The target was a glutathione-specific gamma-glutamylcyclotransferase from Alphaproteobacteria.

Target sequence: MSKFAVNPPPTEAVDLSDEARRVHLTGFLTKAPDPKDIWVFAAGSLIWRSDFEPAEARNGTLHGYARHFSFWTIRARGRPDNPGLGLALEPDSTTCQGKVFRLHPDSRDSDLKALWLREMFSGVYFPTWCPVVTDAGMVPAICFVGNRDHQNYAGRLPDDEAAAIIARAEGDWGRCREYLDLLVDALDREGLEDAAMVRLRDLVDQHEAQHEAQHEAGK

Starting nanobody, numbered sequentially along the chain: DVQLVESGGGLVQPGGSLRLSCAASGRTFLIILMGWFRQAPGKAREFVVAIFRGGKTKDAVSLEGRFTISRDNAKNTVYLQINSLRPEDTAVYYCASDDDGDFDKLFKGGEPDYWGQGTLVTVSS

Computed backbone of the complex, before any changes:
């Protein structure tokens, strides 16, 4: 285990029950700033793999949060014996550019249930209402933020250590680095910037290139 | 969008073997799970075997391990090796893919995101 990790990698995946997610969604929505217009901020895979058709999409800036690969993952993008890192939003003294989606009124209830199933599967995130700044004004949006009290919270590992983990890990959904690659490619395609994520991918590339060079030299 | 094209079907004798292929094209980066279903004449389509992008496989327990799936991610292709063929294996075999990776959904009669057109396997009696 890294001496910088907050928690060791978990040995098993722990999931929330359907009832826990349903109760949580119901309670969360009682605090909606505008229950007729629900917006969702996408910092990760929702940018390229949305399970719903939104009524509206904008580019937006979330203040006071940043993307970090700070959670252990041992099923989709890692294994218990070779854990990976998953993406989360965490409090930070900077901004995060992403997409913000207005849920279509006709499908909003089913979209929220699907969203909770997707994002609240294991409890590594908690939702909060955050202002997101767009070129057409501010919208209050659902933001899924990393739960730093969760047993899967690895912490903010040094970039080189995080890159090494991301470079080697693989799970049921493929290589851990594929998520980072898809994220960086999707941000670029949408005209969104995240220098830290680009730098992290560069470090992952360096780790793979060094491994390939050492392997070829040892032949 | 994803397109799936099967090949390798044909006529075989009982006890024989056959290898089916399914090539994916389009937005293949979305594909988490690929697999095979089959539909015998007059029967419902049934799950055969699937493979996760990471290589983990699951098969229908009733097939007794005679069906082996593999995948080549570089070619976006999955293969189905069918051994010890029986007349009961006669069916149209469909390739399918799923972006969610929810294997339990597929077992419970849910729908994969994409289907191929199918390839016929006939086992003579």

All structures and binding effects were computed, not measured, and may be mistaken.

The first mutant changed phenylalanine 52 to alanine and arginine 53 to lysine in the nanobody's CDR2. Phe52 had rested against target Asp172, while Arg53 had lain against target Trp173 and Gly174 and formed a salt bridge with Glu178. The sequence containing these edits was predicted to bind far more loosely than the starting design, which remained the current lead. No reliable binding pose emerged. Losing both the aromatic ring and the flat guanidinium group may have left too little surface against this target loop.

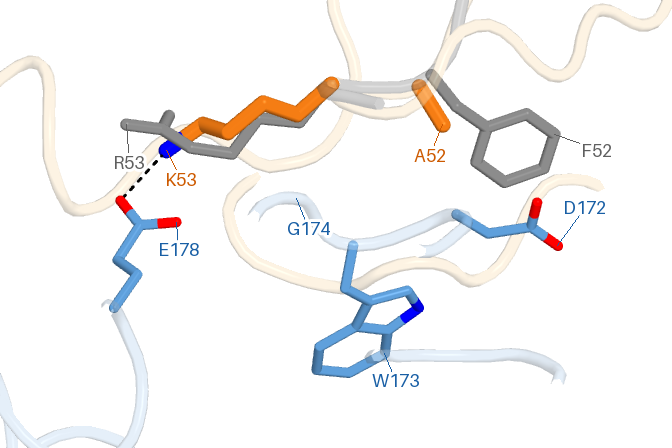
Phenylalanine 52 to alanine and arginine 53 to lysine near target Asp172, Trp173, Gly174 and Glu178, with old side chains gray, new ones orange and target residues blue. Only one of the repeated predictions is pictured each time, with dashes for its possible hydrogen bonds; only those that persist from model to model count as bonds in the text.

The next mutant combined leucine 30 to tyrosine in CDR1 with aspartate 99 to proline in CDR3. Both original residues had met target Arg49, Leu30 by packing and Asp99 through a backbone hydrogen bond. The predictions marked this pair as a heavy loss for binding. The nanobody could not be placed with confidence. Proline restricts the backbone and tyrosine needs more room than leucine, so either could have disturbed the fit around Arg49.

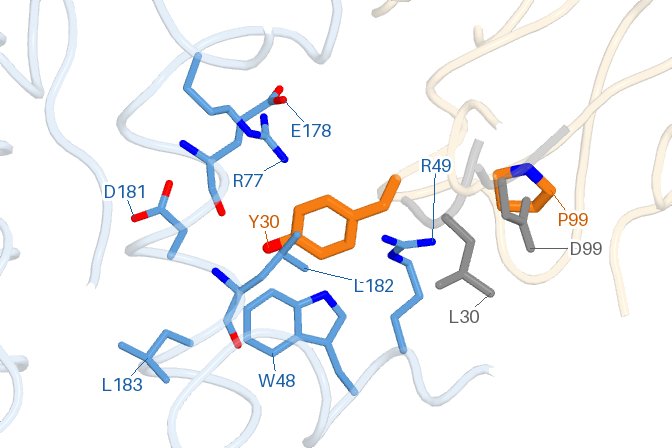
Leucine 30 to tyrosine and aspartate 99 to proline, overlaid on the lead's pose near target Trp48, Arg49 and Leu182.

In CDR1, arginine 27 to phenylalanine was paired with phenylalanine 29 to tyrosine. Arg27 had only grazed target Trp48, and Phe29 had packed against target Leu182. The model suggested that the edits severely hindered recognition of the target. It gave no dependable pose. A hydroxyl may be unwelcome beside the nonpolar Leu182, although the lost charge at position 27 could also have mattered.

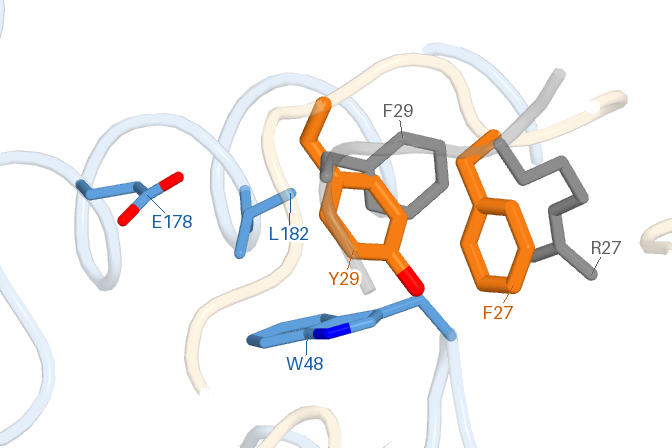
Arginine 27 to phenylalanine and phenylalanine 29 to tyrosine near target Trp48, Glu178 and Leu182.

Another mutant carried phenylalanine 52 to isoleucine and glycine 54 to arginine. Phe52 had leaned on target Asp172, and Gly54 had hydrogen-bonded to that residue, backbone to backbone. If tested, this mutant would be expected to fall far behind the current lead. Its placement on the target was uncertain. The close approach of the two backbones may have left no room for arginine, and branched isoleucine may have substituted poorly for a flat ring.

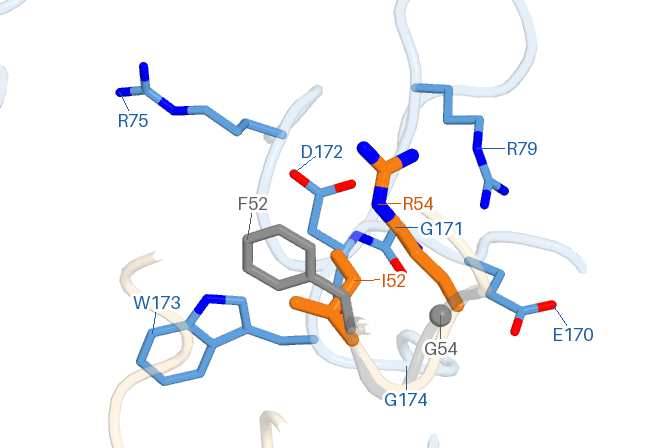
Phenylalanine 52 to isoleucine and glycine 54 to arginine, overlaid on the lead's pose near target Arg79 and the loop from Glu170 to Gly174.

Phenylalanine 52 to lysine was then combined with arginine 53 to lysine, altering the nanobody's contacts with target Asp172, Trp173, Gly174 and Glu178. Following these edits, the binder was predicted to bind less tightly than the current lead. Lys52 packed on Asp172 and formed a salt bridge with it, while Lys53 kept Trp173 and Glu178 but lost Gly174. Nanobody Phe29 also gained packing on target Trp48, and Lys56 on Asp172. This mutant differed from the first only at position 52, so lysine was better tolerated there than alanine, probably owing to its length and charge. The two lysines still did not match the original pair.

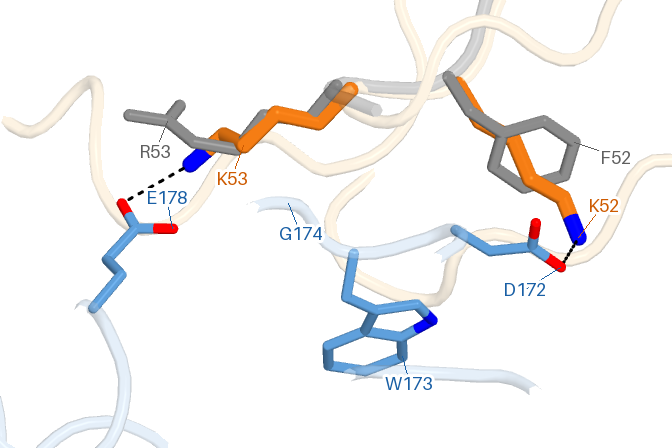
Phenylalanine 52 to lysine and arginine 53 to lysine near target Asp172, Trp173, Gly174 and Glu178.

The following mutant changed lysine 56 to arginine and lysine 58 to glutamate in CDR2. Lys56 had formed a salt bridge with target Asp172, whereas Lys58 had made no persistent contact. The sequence containing these edits was predicted to bind more tightly and became the current lead. Arg56 kept the salt bridge and also packed against Asp172, while Glu58 made no lasting contact. The broader guanidinium group may have suited the aspartate better, but the edits were not tested separately.

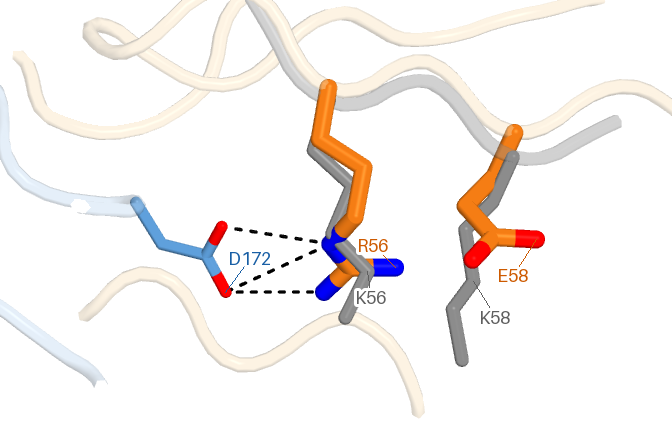
Lysine 56 to arginine and lysine 58 to glutamate, with target Asp172.

Arginine 27 to glycine was tried with isoleucine 32 to methionine, both in CDR1. Arg27 had brushed target Trp48, and Ile32 had packed against target Trp173. The pair was judged a major setback for predicted binding, and the current lead stood. No credible pose was found. Glycine may have loosened the loop, or flexible methionine may have supported the tryptophan ring less well than isoleucine.

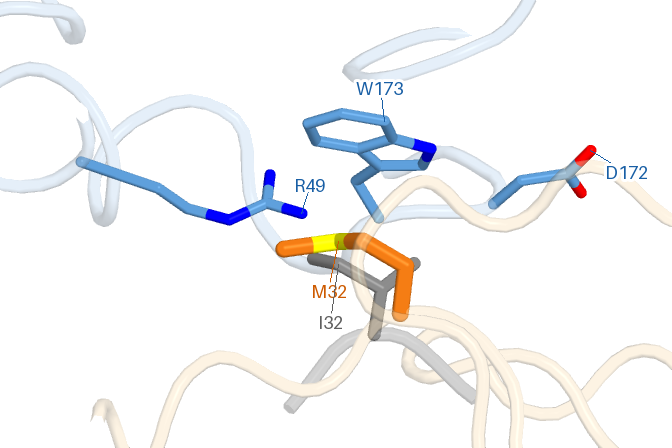
Isoleucine 32 to methionine near target Arg49, Asp172 and Trp173.

A single edit in CDR3, aspartate 98 to alanine, replaced a residue with no stable target contact. The model suggested that it enhanced recognition, and this mutant became the current lead. Ala98 did not engage the target either, but nanobody Asp100 gained packing on target Trp173 and lost a salt bridge with Arg49. The benefit was therefore probably indirect. Removing one charge from a run of aspartates may have let the loop settle differently.

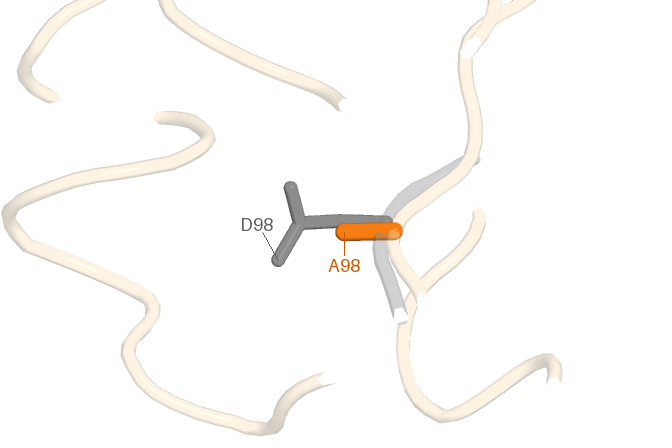
Aspartate 98 to alanine, with no target residue near enough to be drawn.

The next mutant combined aspartate 102 to phenylalanine with proline 112 to alanine. Neither CDR3 residue had been in steady contact with the target. In a test, this mutant would be expected to come out ahead of the current lead, and it was carried forward. Phe102 packed against target Leu117, Arg118, Phe121 and Trp173, while Ala112 stayed out of the interface. Nanobody Leu106 reached target Leu117, and Lys105 formed a salt bridge with target Asp18, though it also approached the like-charged Arg21. A backbone hydrogen bond from Gly54 to target Arg79 was lost. An aromatic ring on this largely hydrophobic patch was the likeliest source of the gain, although Ala112 may have helped reshape the loop.

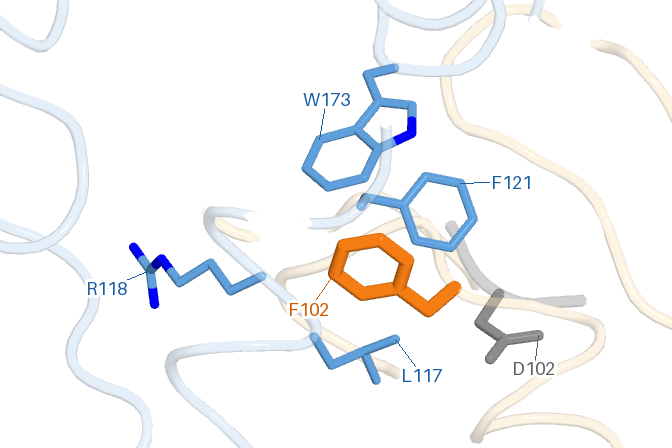
Aspartate 102 to phenylalanine near target Leu117, Arg118, Phe121 and Trp173.

Isoleucine 32 to serine was then paired with phenylalanine 102 to methionine. Both original residues had touched target Trp173, and Phe102 had also covered Leu117, Arg118 and Phe121. Following these edits, the binder was predicted to hold the target far less tightly than the current lead. The complex had no trustworthy pose. Serine is small and polar and methionine lacks a ring, so the hydrophobic packing around Trp173 had probably been weakened at both positions.

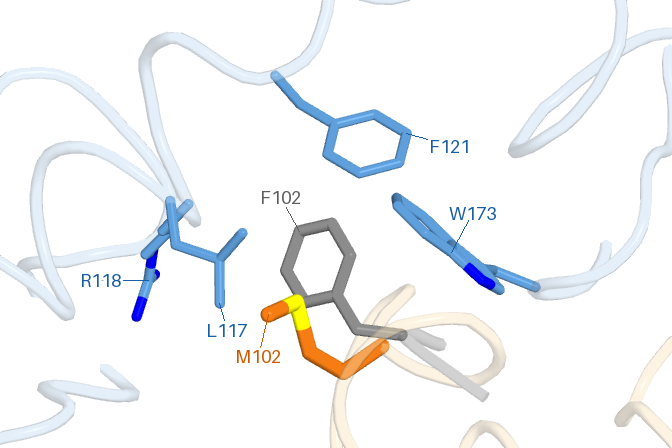
Phenylalanine 102 to methionine near target Leu117, Arg118, Phe121 and Trp173.

Another CDR3 mutant changed aspartate 99 to glycine and aspartate 100 to phenylalanine. Asp99 had packed on target Arg49 and hydrogen-bonded to it through the backbone. Asp100 had rested on target Trp173, near the like-charged Asp51. The sequence containing these edits was predicted to bind much more loosely and was set aside. Gly99 kept the hydrogen bond but lost the packing, Phe100 only skimmed Arg49 and Trp173, and Phe102 lost contact with target Arg118. Any relief of charge repulsion was apparently outweighed by poorer packing.

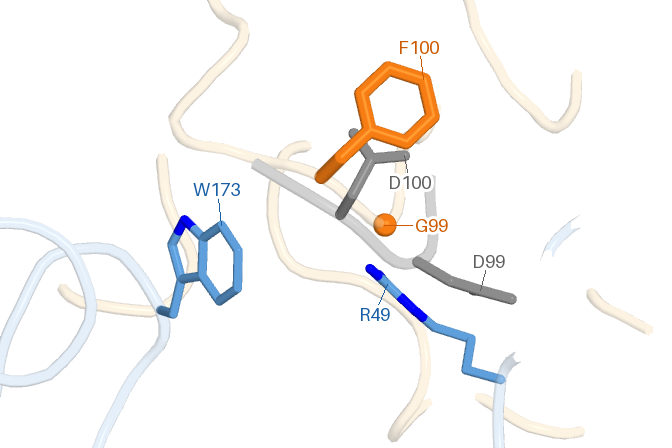
Aspartate 99 to glycine and aspartate 100 to phenylalanine near target Arg49 and Trp173.

In CDR2, phenylalanine 52 to leucine was combined with glycine 54 to alanine. The old residues had met target Asp172 through packing and a backbone hydrogen bond, respectively. The predictions rated the pair as very costly for binding relative to the current lead. Leu52 still packed on Asp172, and Ala54 kept the hydrogen bond and added packing of its own. The contacts did not explain the loss.

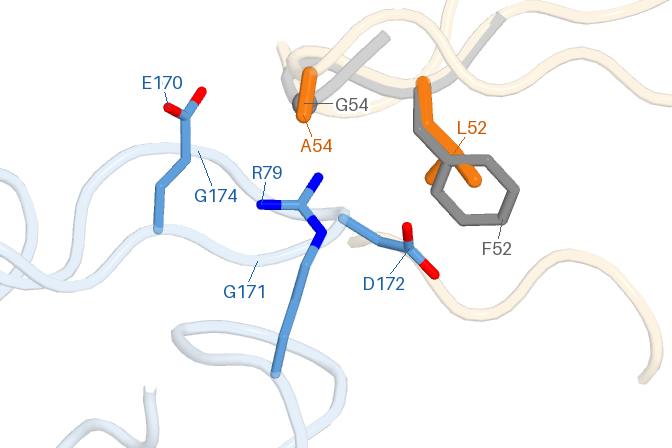
Phenylalanine 52 to leucine and glycine 54 to alanine near target Arg79, Glu170, Gly171, Asp172 and Gly174.

Phenylalanine 29 to leucine in CDR1 was tried with glycine 101 to tyrosine in CDR3. Phe29 had lain against target Leu182, and Gly101 had made slight contact with target Trp173. The model suggested that the edits greatly impaired recognition, leaving the current lead in place. Leu29 packed on Glu178 and Leu182, while Tyr101 only grazed Arg49 and Asp51. Nanobody Leu30, Gly54 and Arg56 gained contacts with target Trp48, Arg79 and Asp172, respectively, but Asp99 lost its hydrogen bond to Arg49. The bulky tyrosine may have displaced CDR3, though the smaller side chain at position 29 could have contributed.

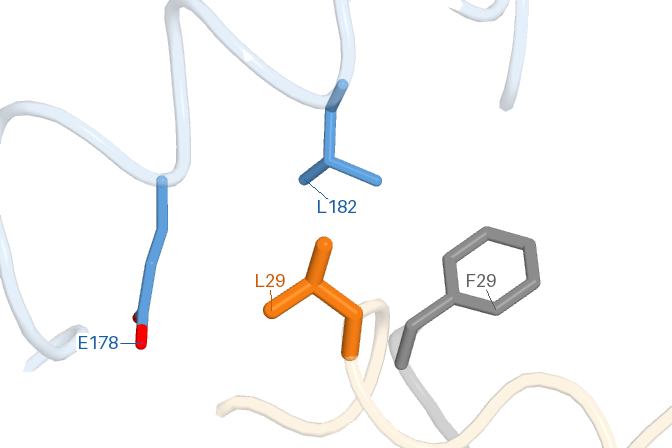
Phenylalanine 29 to leucine near target Glu178 and Leu182.

A further mutant carried phenylalanine 52 to asparagine and aspartate 100 to glutamate. Phe52 had packed on target Asp172, and Asp100 had sat against target Trp173, close to Asp51. If tested, it would be expected to trail the current lead by a wide margin. No convincing pose was obtained. Asparagine offered less packing surface, and the longer glutamate may have brought its charge nearer Asp51.

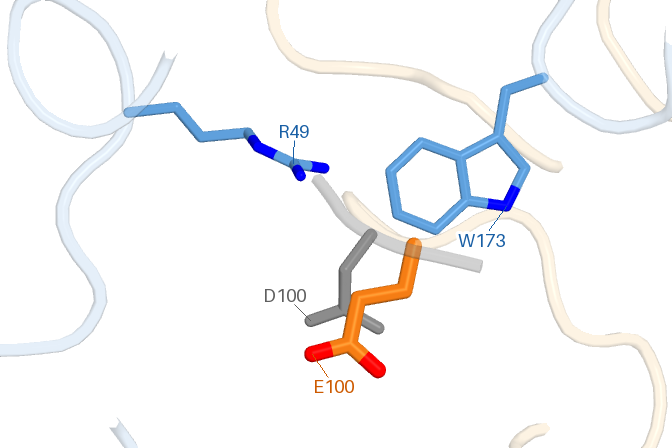
Aspartate 100 to glutamate near target Arg49 and Trp173.

Isoleucine 32 to leucine was combined with arginine 53 to leucine. Ile32 had touched target Trp173. Arg53 had packed on Trp173 and Gly174, formed a salt bridge with Glu178 and shared a backbone hydrogen bond with Asp172. Following these edits, the binder was predicted to bind far less tightly than the current lead. Its position on the target could not be resolved. Leucine cannot form a salt bridge, which offered a plausible cause, but the altered branching at position 32 was not ruled out.

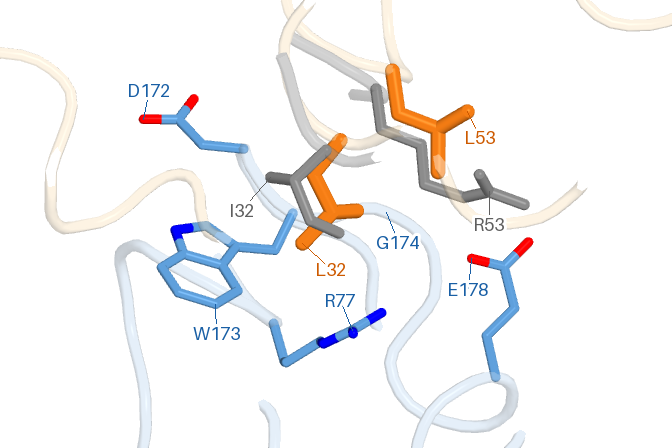
Isoleucine 32 to leucine and arginine 53 to leucine, overlaid on the lead's pose near target Asp172, Trp173, Gly174 and Glu178.

The best design overall carried lysine 56 to arginine, lysine 58 to glutamate, aspartate 98 to alanine, aspartate 102 to phenylalanine and proline 112 to alanine. It was predicted to bind far better than the starting nanobody, with a confidently modelled interface.

Final sequence: DVQLVESGGGLVQPGGSLRLSCAASGRTFLIILMGWFRQAPGKAREFVVAIFRGGRTEDAVSLEGRFTISRDNAKNTVYLQINSLRPEDTAVYYCASADDGFFDKLFKGGEADYWGQGTLVTVSS

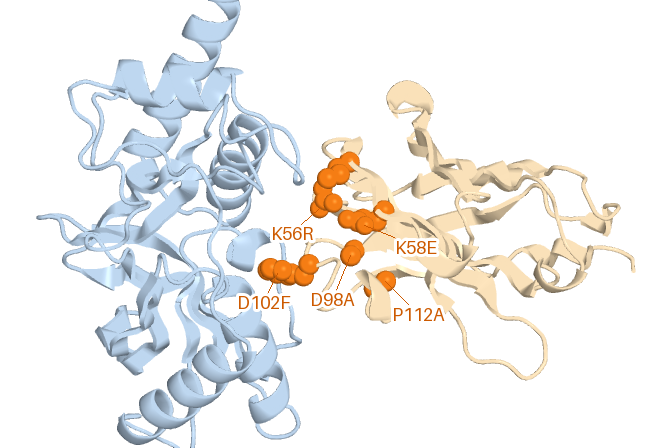
The whole final complex, with the target pale blue, the nanobody pale orange and side chains that differ from the start as orange spheres.

The predictions favored a binder built around target Asp172 and Trp173. In CDR2, they favored an aromatic ring at nanobody position 52, glycine at 54 for the backbone approach to Asp172, and arginines at 53 and 56 to pair with target Glu178 and Asp172. Hydrophobic contact came from Ile32 on Trp173, Phe29 on Leu182, and Phe102 on the patch formed by Leu117, Arg118, Phe121 and Trp173, with Lys105 and Leu106 extending the contact to Asp18 and Leu117. Elsewhere in CDR3, the predictions favored neutral alanine at 98, with Asp99 retained against target Arg49 and Asp100 against Trp173.

The changes to avoid were replacing the nanobody's Phe29, Ile32, Phe52, Arg53, Gly54 or Phe102, even with similar residues, and adding bulk at 100 or 101. Because these edits came in pairs, the evidence against any one of them was indirect. The predicted gains came from mutants that preserved the existing core, kept the positive charge at 56 and otherwise altered residues with no steady hold on the target.